Client: What surface does this nanobody cover on its target, a gamma-glutamylcyclotransferase family protein from Comamonadaceae?

Target: MPEATVRHVFVYGTLRKGERNDIHRLSPAPRFVGTGKVKGLLHLVSWYPGLVLGGEGEVFGEVYEITPELELRLDEIEEVHPEPTNEYFKREITVHVDGRAIECLVYEINPERVEGKAFIASGDWIARH

Starting nanobody: QVQLQESGGGLVQAGGSLRLSCAASGTDFSDNNMGWYRQAPGKEREFVAAILTDGLTSYADSVKGRFTISRDNAKNTVYLQMNSLKPEDTAVYYCAVDEPDPNRPRGPTYWGQGTQVTVSS

Consultant: It covers mostly loops, with target Trp47 and Ser46 in the middle. Around them lie the target's basic Arg20 and Arg128 and an acidic patch at Glu78 and Glu87. Numbering is sequential along each chain, with no antibody scheme. All structures and binding effects here are model predictions, so experiments might show something different.

Client: Substitutions are always in the binder, each round starting from the best design so far, the baseline. What do p.Leu56Ile and p.Asp98Ser do?

Consultant: Together they are predicted to be neutral, so the baseline stays. Ile56 trades target Leu44 for His129. Ser98 loses the salt bridge to target Arg20 and the hydrogen bond to Trp47, but keeps its backbone bond and packing. That charge may be dispensable.

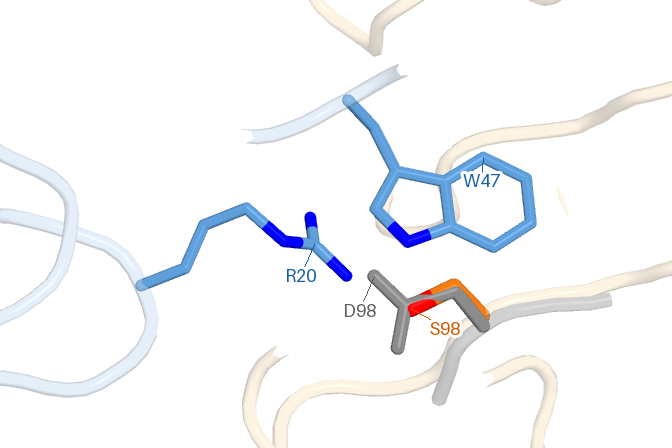
The p.Asp98Ser site by target Arg20 and Trp47, with the old side chain gray, the new one orange and target residues blue. These views use one predicted model apiece and draw its polar contacts as dashes; the description keeps to bonds found in a majority of the models.

Client: What about p.Pro100Gly with p.Arg106Trp?

Consultant: This pair is predicted to diminish binding and is dropped. Gly100 largely lets go of target Arg20. In CDR3, Trp106 still lies against target Tyr48 and Tyr88, but cannot form arginine's salt bridges to Glu78 and Glu87. Either loss could matter.

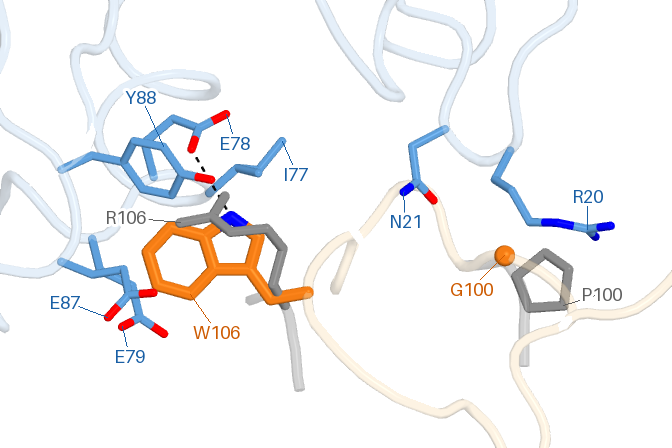
The p.Arg106Trp and p.Pro100Gly sites, with target residues including Arg20, Glu78 and Glu87.

Client: And p.Pro100Ile with p.Arg106Lys?

Consultant: That variant is expected to be a weaker binder and is set aside. Ile100 still touches target Arg20, while Lys106 pairs with Glu78 but misses Glu87. Arginine's broader charged group may bridge the patch better, though losing the rigid proline could also count.

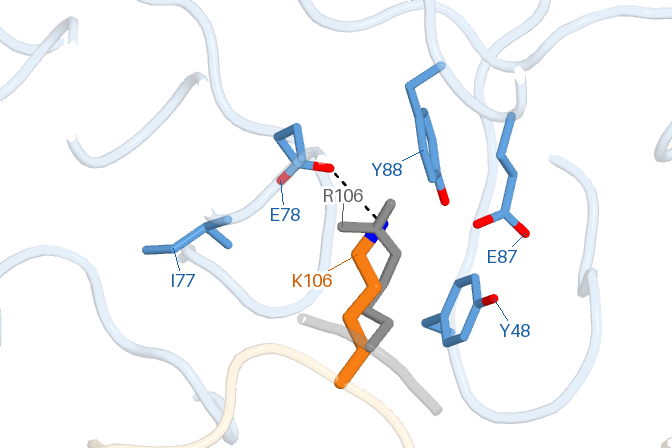
The p.Arg106Lys site, with target residues including Tyr48, Glu78 and Glu87.

Client: How does p.Asp31Arg fare in CDR1?

Consultant: It is predicted to be neutral and is not kept. Both residues bond to target Arg20 through the binder's backbone, which probably explains why reversing the charge matters little.

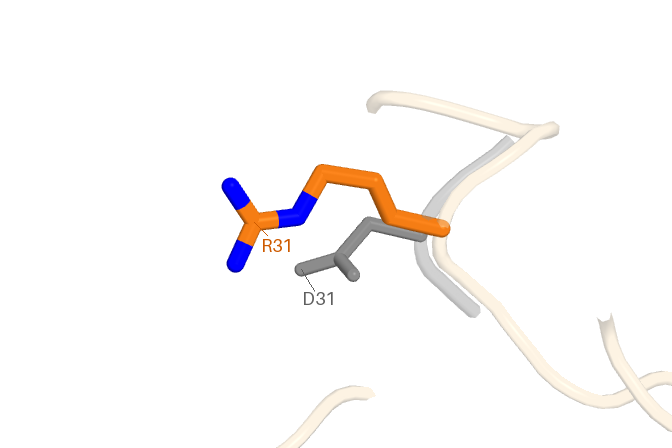
The p.Asp31Arg site, with no target residue near enough to draw.

Client: Take p.Asp54Tyr, p.Pro100Ile and p.Pro105Ala together.

Consultant: They are predicted to be strongly deleterious and are discarded. Originally Asp54 pairs with target Arg128, and the prolines touch Arg20 and Glu79. The variant has no reliable placement on the target, so its contacts are unknown.

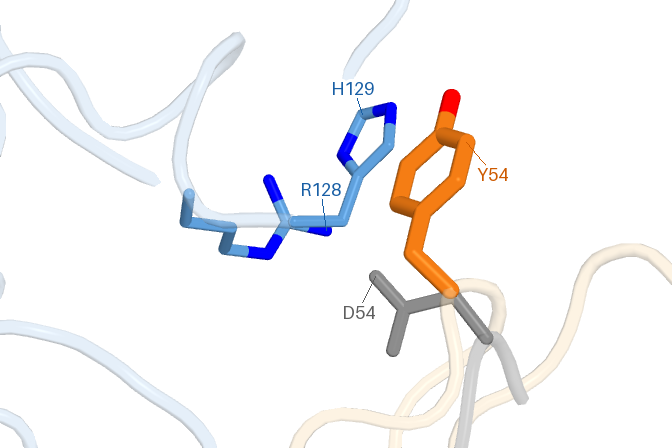
The p.Asp54Tyr site by target Arg128 and His129.

Client: What follows from p.Asp31Asn, p.Asp54Asn and p.Asp101Ile?

Consultant: A much weaker binder is expected, so the baseline holds. No dependable complex emerges. Asp31 bonds through its backbone and Asp101 only grazes target Asn21, making the lost charge opposite target Arg128 a plausible but unproven cause.

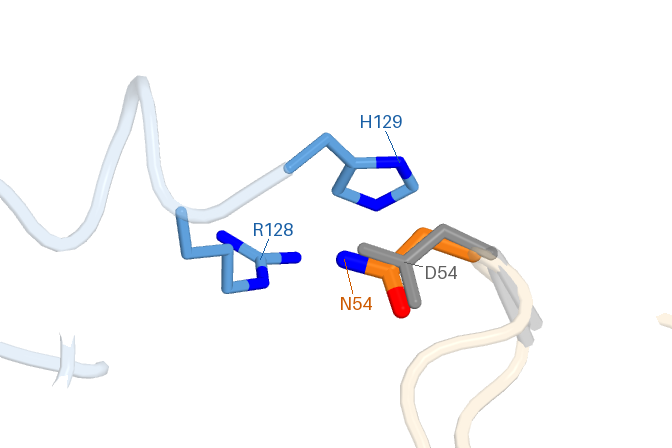
The p.Asp54Asn variant laid onto the earlier design's pose, by target Arg128 and His129.

Client: Suppose p.Asp54Asn comes with p.Pro100Phe and p.Pro108Gln.

Consultant: The set is predicted to diminish binding sharply and is rejected. It removes the charge facing target Arg128, plus prolines resting on Arg20 and Trp47. With the binding mode uncertain, I cannot separate their effects.

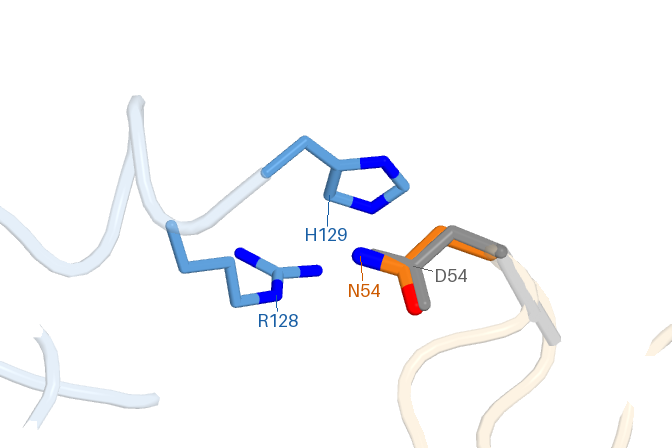
The p.Asp54Asn site in this variant, overlaid on the earlier pose near target Arg128 and His129.

Client: How about p.Asn33Asp, p.Asp98Leu and p.Asn103Gln?

Consultant: These are predicted to be highly deleterious and go no further. The original Asn33 and Asp98 both contact target Arg20 and Trp47, and Asn103 bonds to Arg73. Disturbing this polar network may be responsible, but no trustworthy structure confirms it.

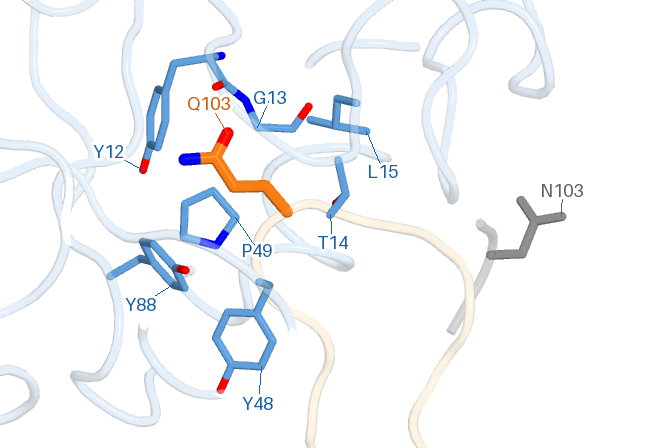
The p.Asn103Gln variant laid onto the earlier pose, with target residues including Leu15, Tyr48 and Tyr88.

Client: What happens with p.Met34Tyr and p.Pro102Ser?

Consultant: They are predicted to boost binding and become the baseline. Position 34 only brushes target Trp47 either way. Ser102 keeps proline's contacts with target Asn21 and Arg25 and adds Leu26. Binder Asp101 gains a backbone bond to target Asn21, while Asn103 loses a bond to Arg73. CDR3 may settle differently, but neither substitution can be credited alone.

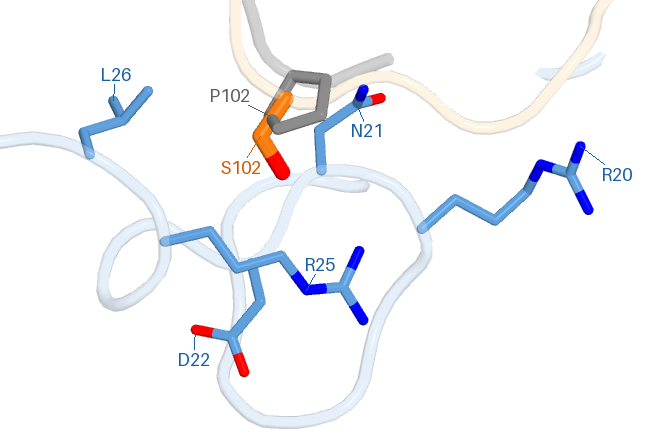
The p.Pro102Ser site, with target residues including Asn21, Arg25 and Leu26.

Client: And p.Asp98Asn, p.Asp101Glu and p.Pro105Phe on top of that?

Consultant: The result is expected to be a stronger binder, and all three carry forward. Asn98 swaps the salt bridge to target Arg20 for a hydrogen bond, while Glu101 gives up the Asn21 bond and grazes Arg25. Phe105 leaves target Glu79 to lie against Asn21 and Ile77, bonding to Asn21 through its backbone. Burying that ring plausibly helps, though its share is unknown.

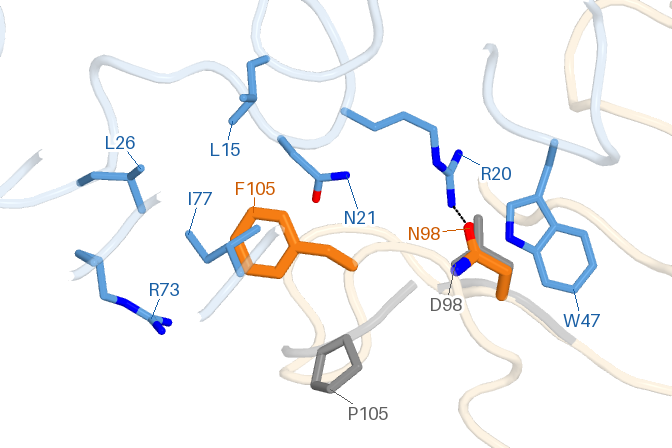
The p.Pro105Phe and p.Asp98Asn sites, with the old binder laid onto the new pose near target Arg20, Asn21, Trp47 and Ile77.

Client: What does p.Asp54Trp do alone?

Consultant: It is predicted to diminish binding greatly and is not adopted. Trp54 touches target Trp125 and Arg128, but the salt bridge goes, as does binder Leu56's contact with Arg128. I infer that this CDR2 position needs its negative charge, which fits the tyrosine and asparagine variants too.

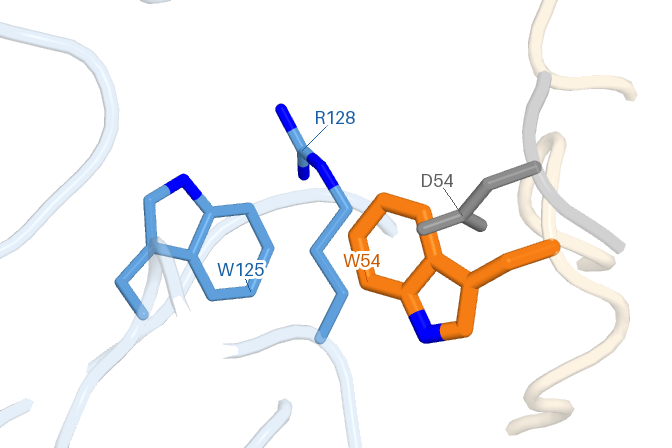
The p.Asp54Trp site by target Trp125 and Arg128.

Client: And p.Ala50Leu?

Consultant: Expect a far weaker binder, leaving the baseline unchanged. Alanine sits against target Ser46, and leucine also reaches Trp47. However, binder Phe47 loses target Ser46, and binder Ser58 loses Leu44 and its bond to the Val45 backbone. The extra bulk probably wedges the surfaces apart.

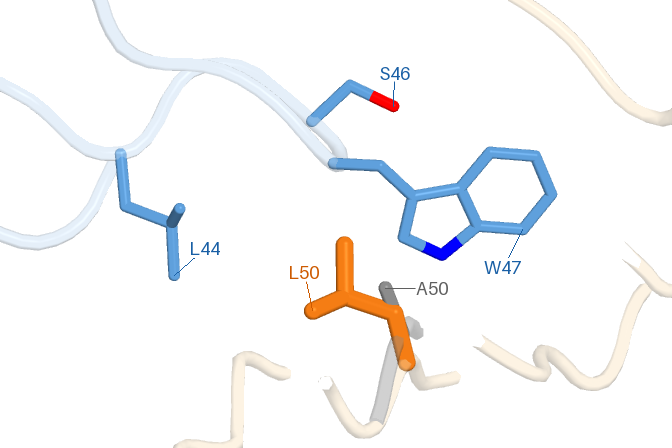
The p.Ala50Leu site by target Leu44, Ser46 and Trp47.

Client: Where do p.Thr57Tyr, p.Glu99Met and p.Phe105Leu lead?

Consultant: They are predicted to be deleterious and are left behind. Positions 57 and 99 hardly meet the target before or after. Leu105 keeps target Asn21 and Ile77 and adds Leu15, but loses its backbone bond to Asn21. Binder Arg106 also loses its bond to the Ile77 backbone. Phenylalanine may seat the loop better, although the other substitutions could contribute.

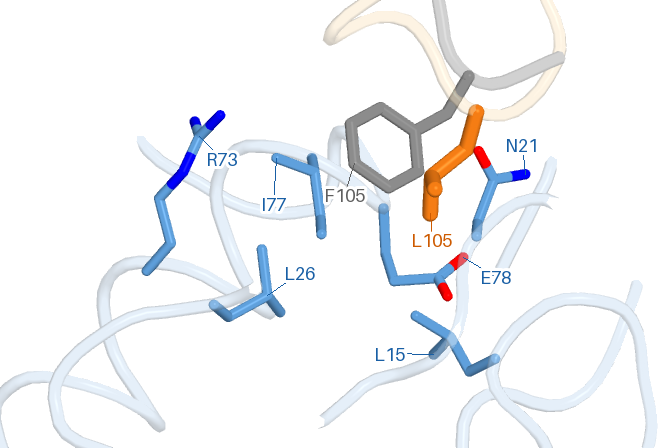
The p.Phe105Leu site, with target residues including Leu15, Asn21 and Ile77.

Client: What about p.Asp31Arg on this baseline?

Consultant: Again it is predicted to be neutral, so Asp31 stays. The backbone bond to target Arg20 persists with either side chain.

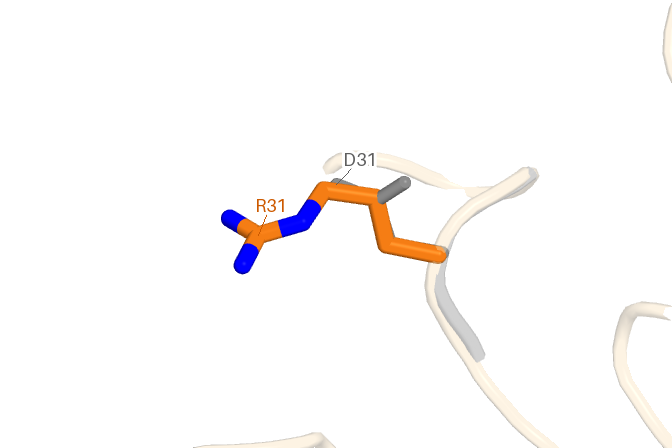
The p.Asp31Arg site, without any target residue close enough to show.

Client: How does p.Glu99Asp compare?

Consultant: It is predicted to diminish binding and is passed over. Both acids only skim target Arg20, and binder Pro100 even gains a backbone bond to Arg25. The contacts do not explain this result.

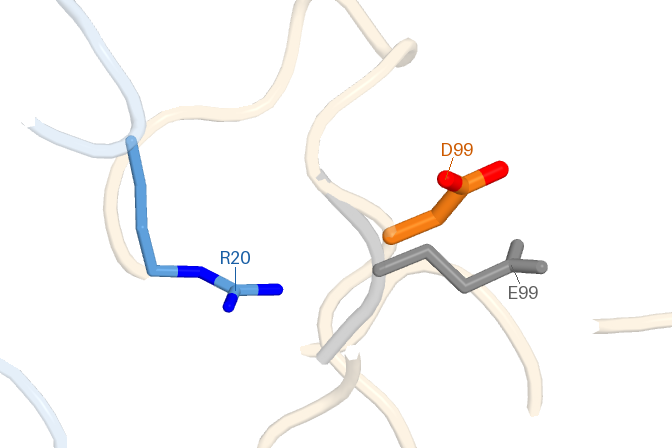
The p.Glu99Asp site near target Arg20.

Client: And p.Gly107Ala?

Consultant: This substitution is predicted to be beneficial and joins the baseline. Neither residue makes much contact with target Trp47. Elsewhere, binder Phe105 gains target Leu26 and binder Asp61 loses Gly116. Alanine restricts the backbone more than glycine, so it may steady CDR3.

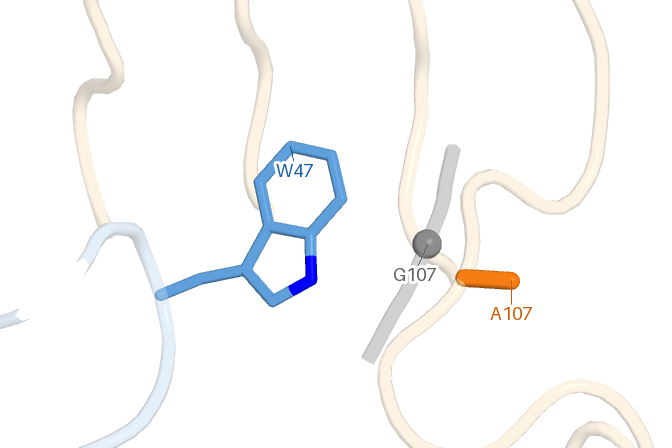
The p.Gly107Ala site near target Trp47.

Client: What comes of p.Tyr34Phe, p.Arg106Ser and p.Pro108Leu?

Consultant: They are predicted to diminish binding severely and are not retained. Baseline Arg106 pairs with target Glu78, Glu79 and Glu87, which short, uncharged serine cannot do. Pro108 rests on target Trp47, which Tyr34 merely grazes. Without a credible pose, the cause remains uncertain.

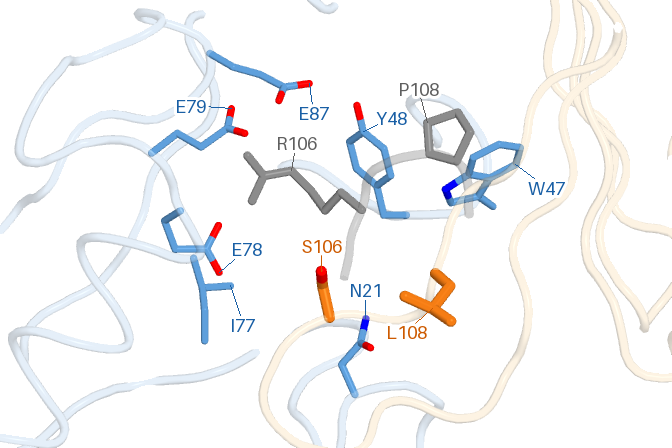
The p.Arg106Ser and p.Pro108Leu variant laid onto the earlier pose, with target residues including Trp47, Glu78, Glu79 and Glu87.

Client: What about p.Tyr34Leu, p.Tyr59Ser and p.Pro108Tyr?

Consultant: That design is expected to be a much weaker binder, so the baseline stands. Its placement is unreliable. The original tyrosines scarcely reach target Trp47 and Lys117, which points tentatively to losing Pro108 against Trp47, though effects on the nanobody's fold are possible.

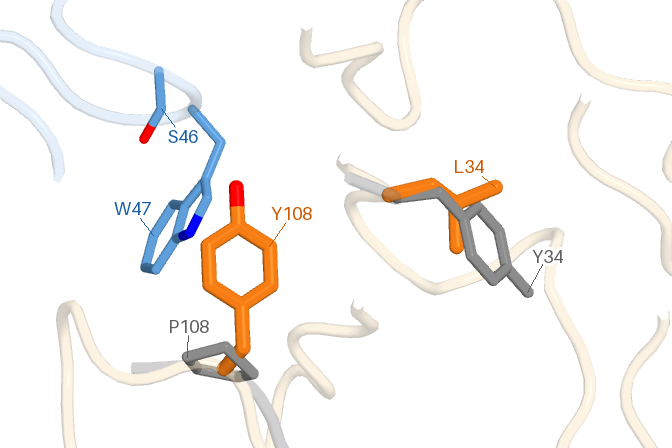
The p.Pro108Tyr and p.Tyr34Leu sites by target Ser46 and Trp47.

Client: Which design is best overall?

Consultant: The one carrying p.Met34Tyr, p.Asp98Asn, p.Asp101Glu, p.Pro102Ser, p.Pro105Phe and p.Gly107Ala. It is expected to be a far stronger binder than the start, and its interface is modelled with confidence.

Its sequence: QVQLQESGGGLVQAGGSLRLSCAASGTDFSDNNYGWYRQAPGKEREFVAAILTDGLTSYADSVKGRFTISRDNAKNTVYLQMNSLKPEDTAVYYCAVNEPESNRFRAPTYWGQGTQVTVSS

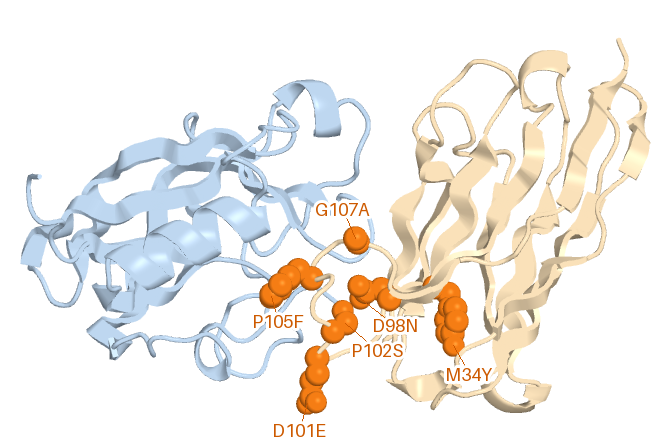
The whole final complex, with the target pale blue, the binder pale orange and side chains that differ from the start as orange spheres.

Client: So what does this target want from a binder?

Consultant: The predictions favor charge pairing on either side of a snug center. Binder Asp54 supplies an acid for target Arg128, and Arg106 reaches the target's Glu78, Glu79 and Glu87 while lying against Tyr48 and Tyr88. Between them, small Ala50 fits against target Ser46, Ser58 bonds to the neighboring target backbone, and Asn33, Tyr37, Leu52, Asn98 and Pro108 surround target Trp47.

In CDR3, they favor a polar residue at 98 facing target Arg20, phenylalanine at 105 against target Asn21, Leu26 and Ile77, and alanine at 107. Of these, only alanine's benefit is isolated. Position 31 tolerates either charge.

They argue against bulk at 50, losing the acid at 54 and shortening Glu99. Replacing Pro100, Arg106 or Pro108 also looks unfavorable, though that evidence comes only from combined substitutions.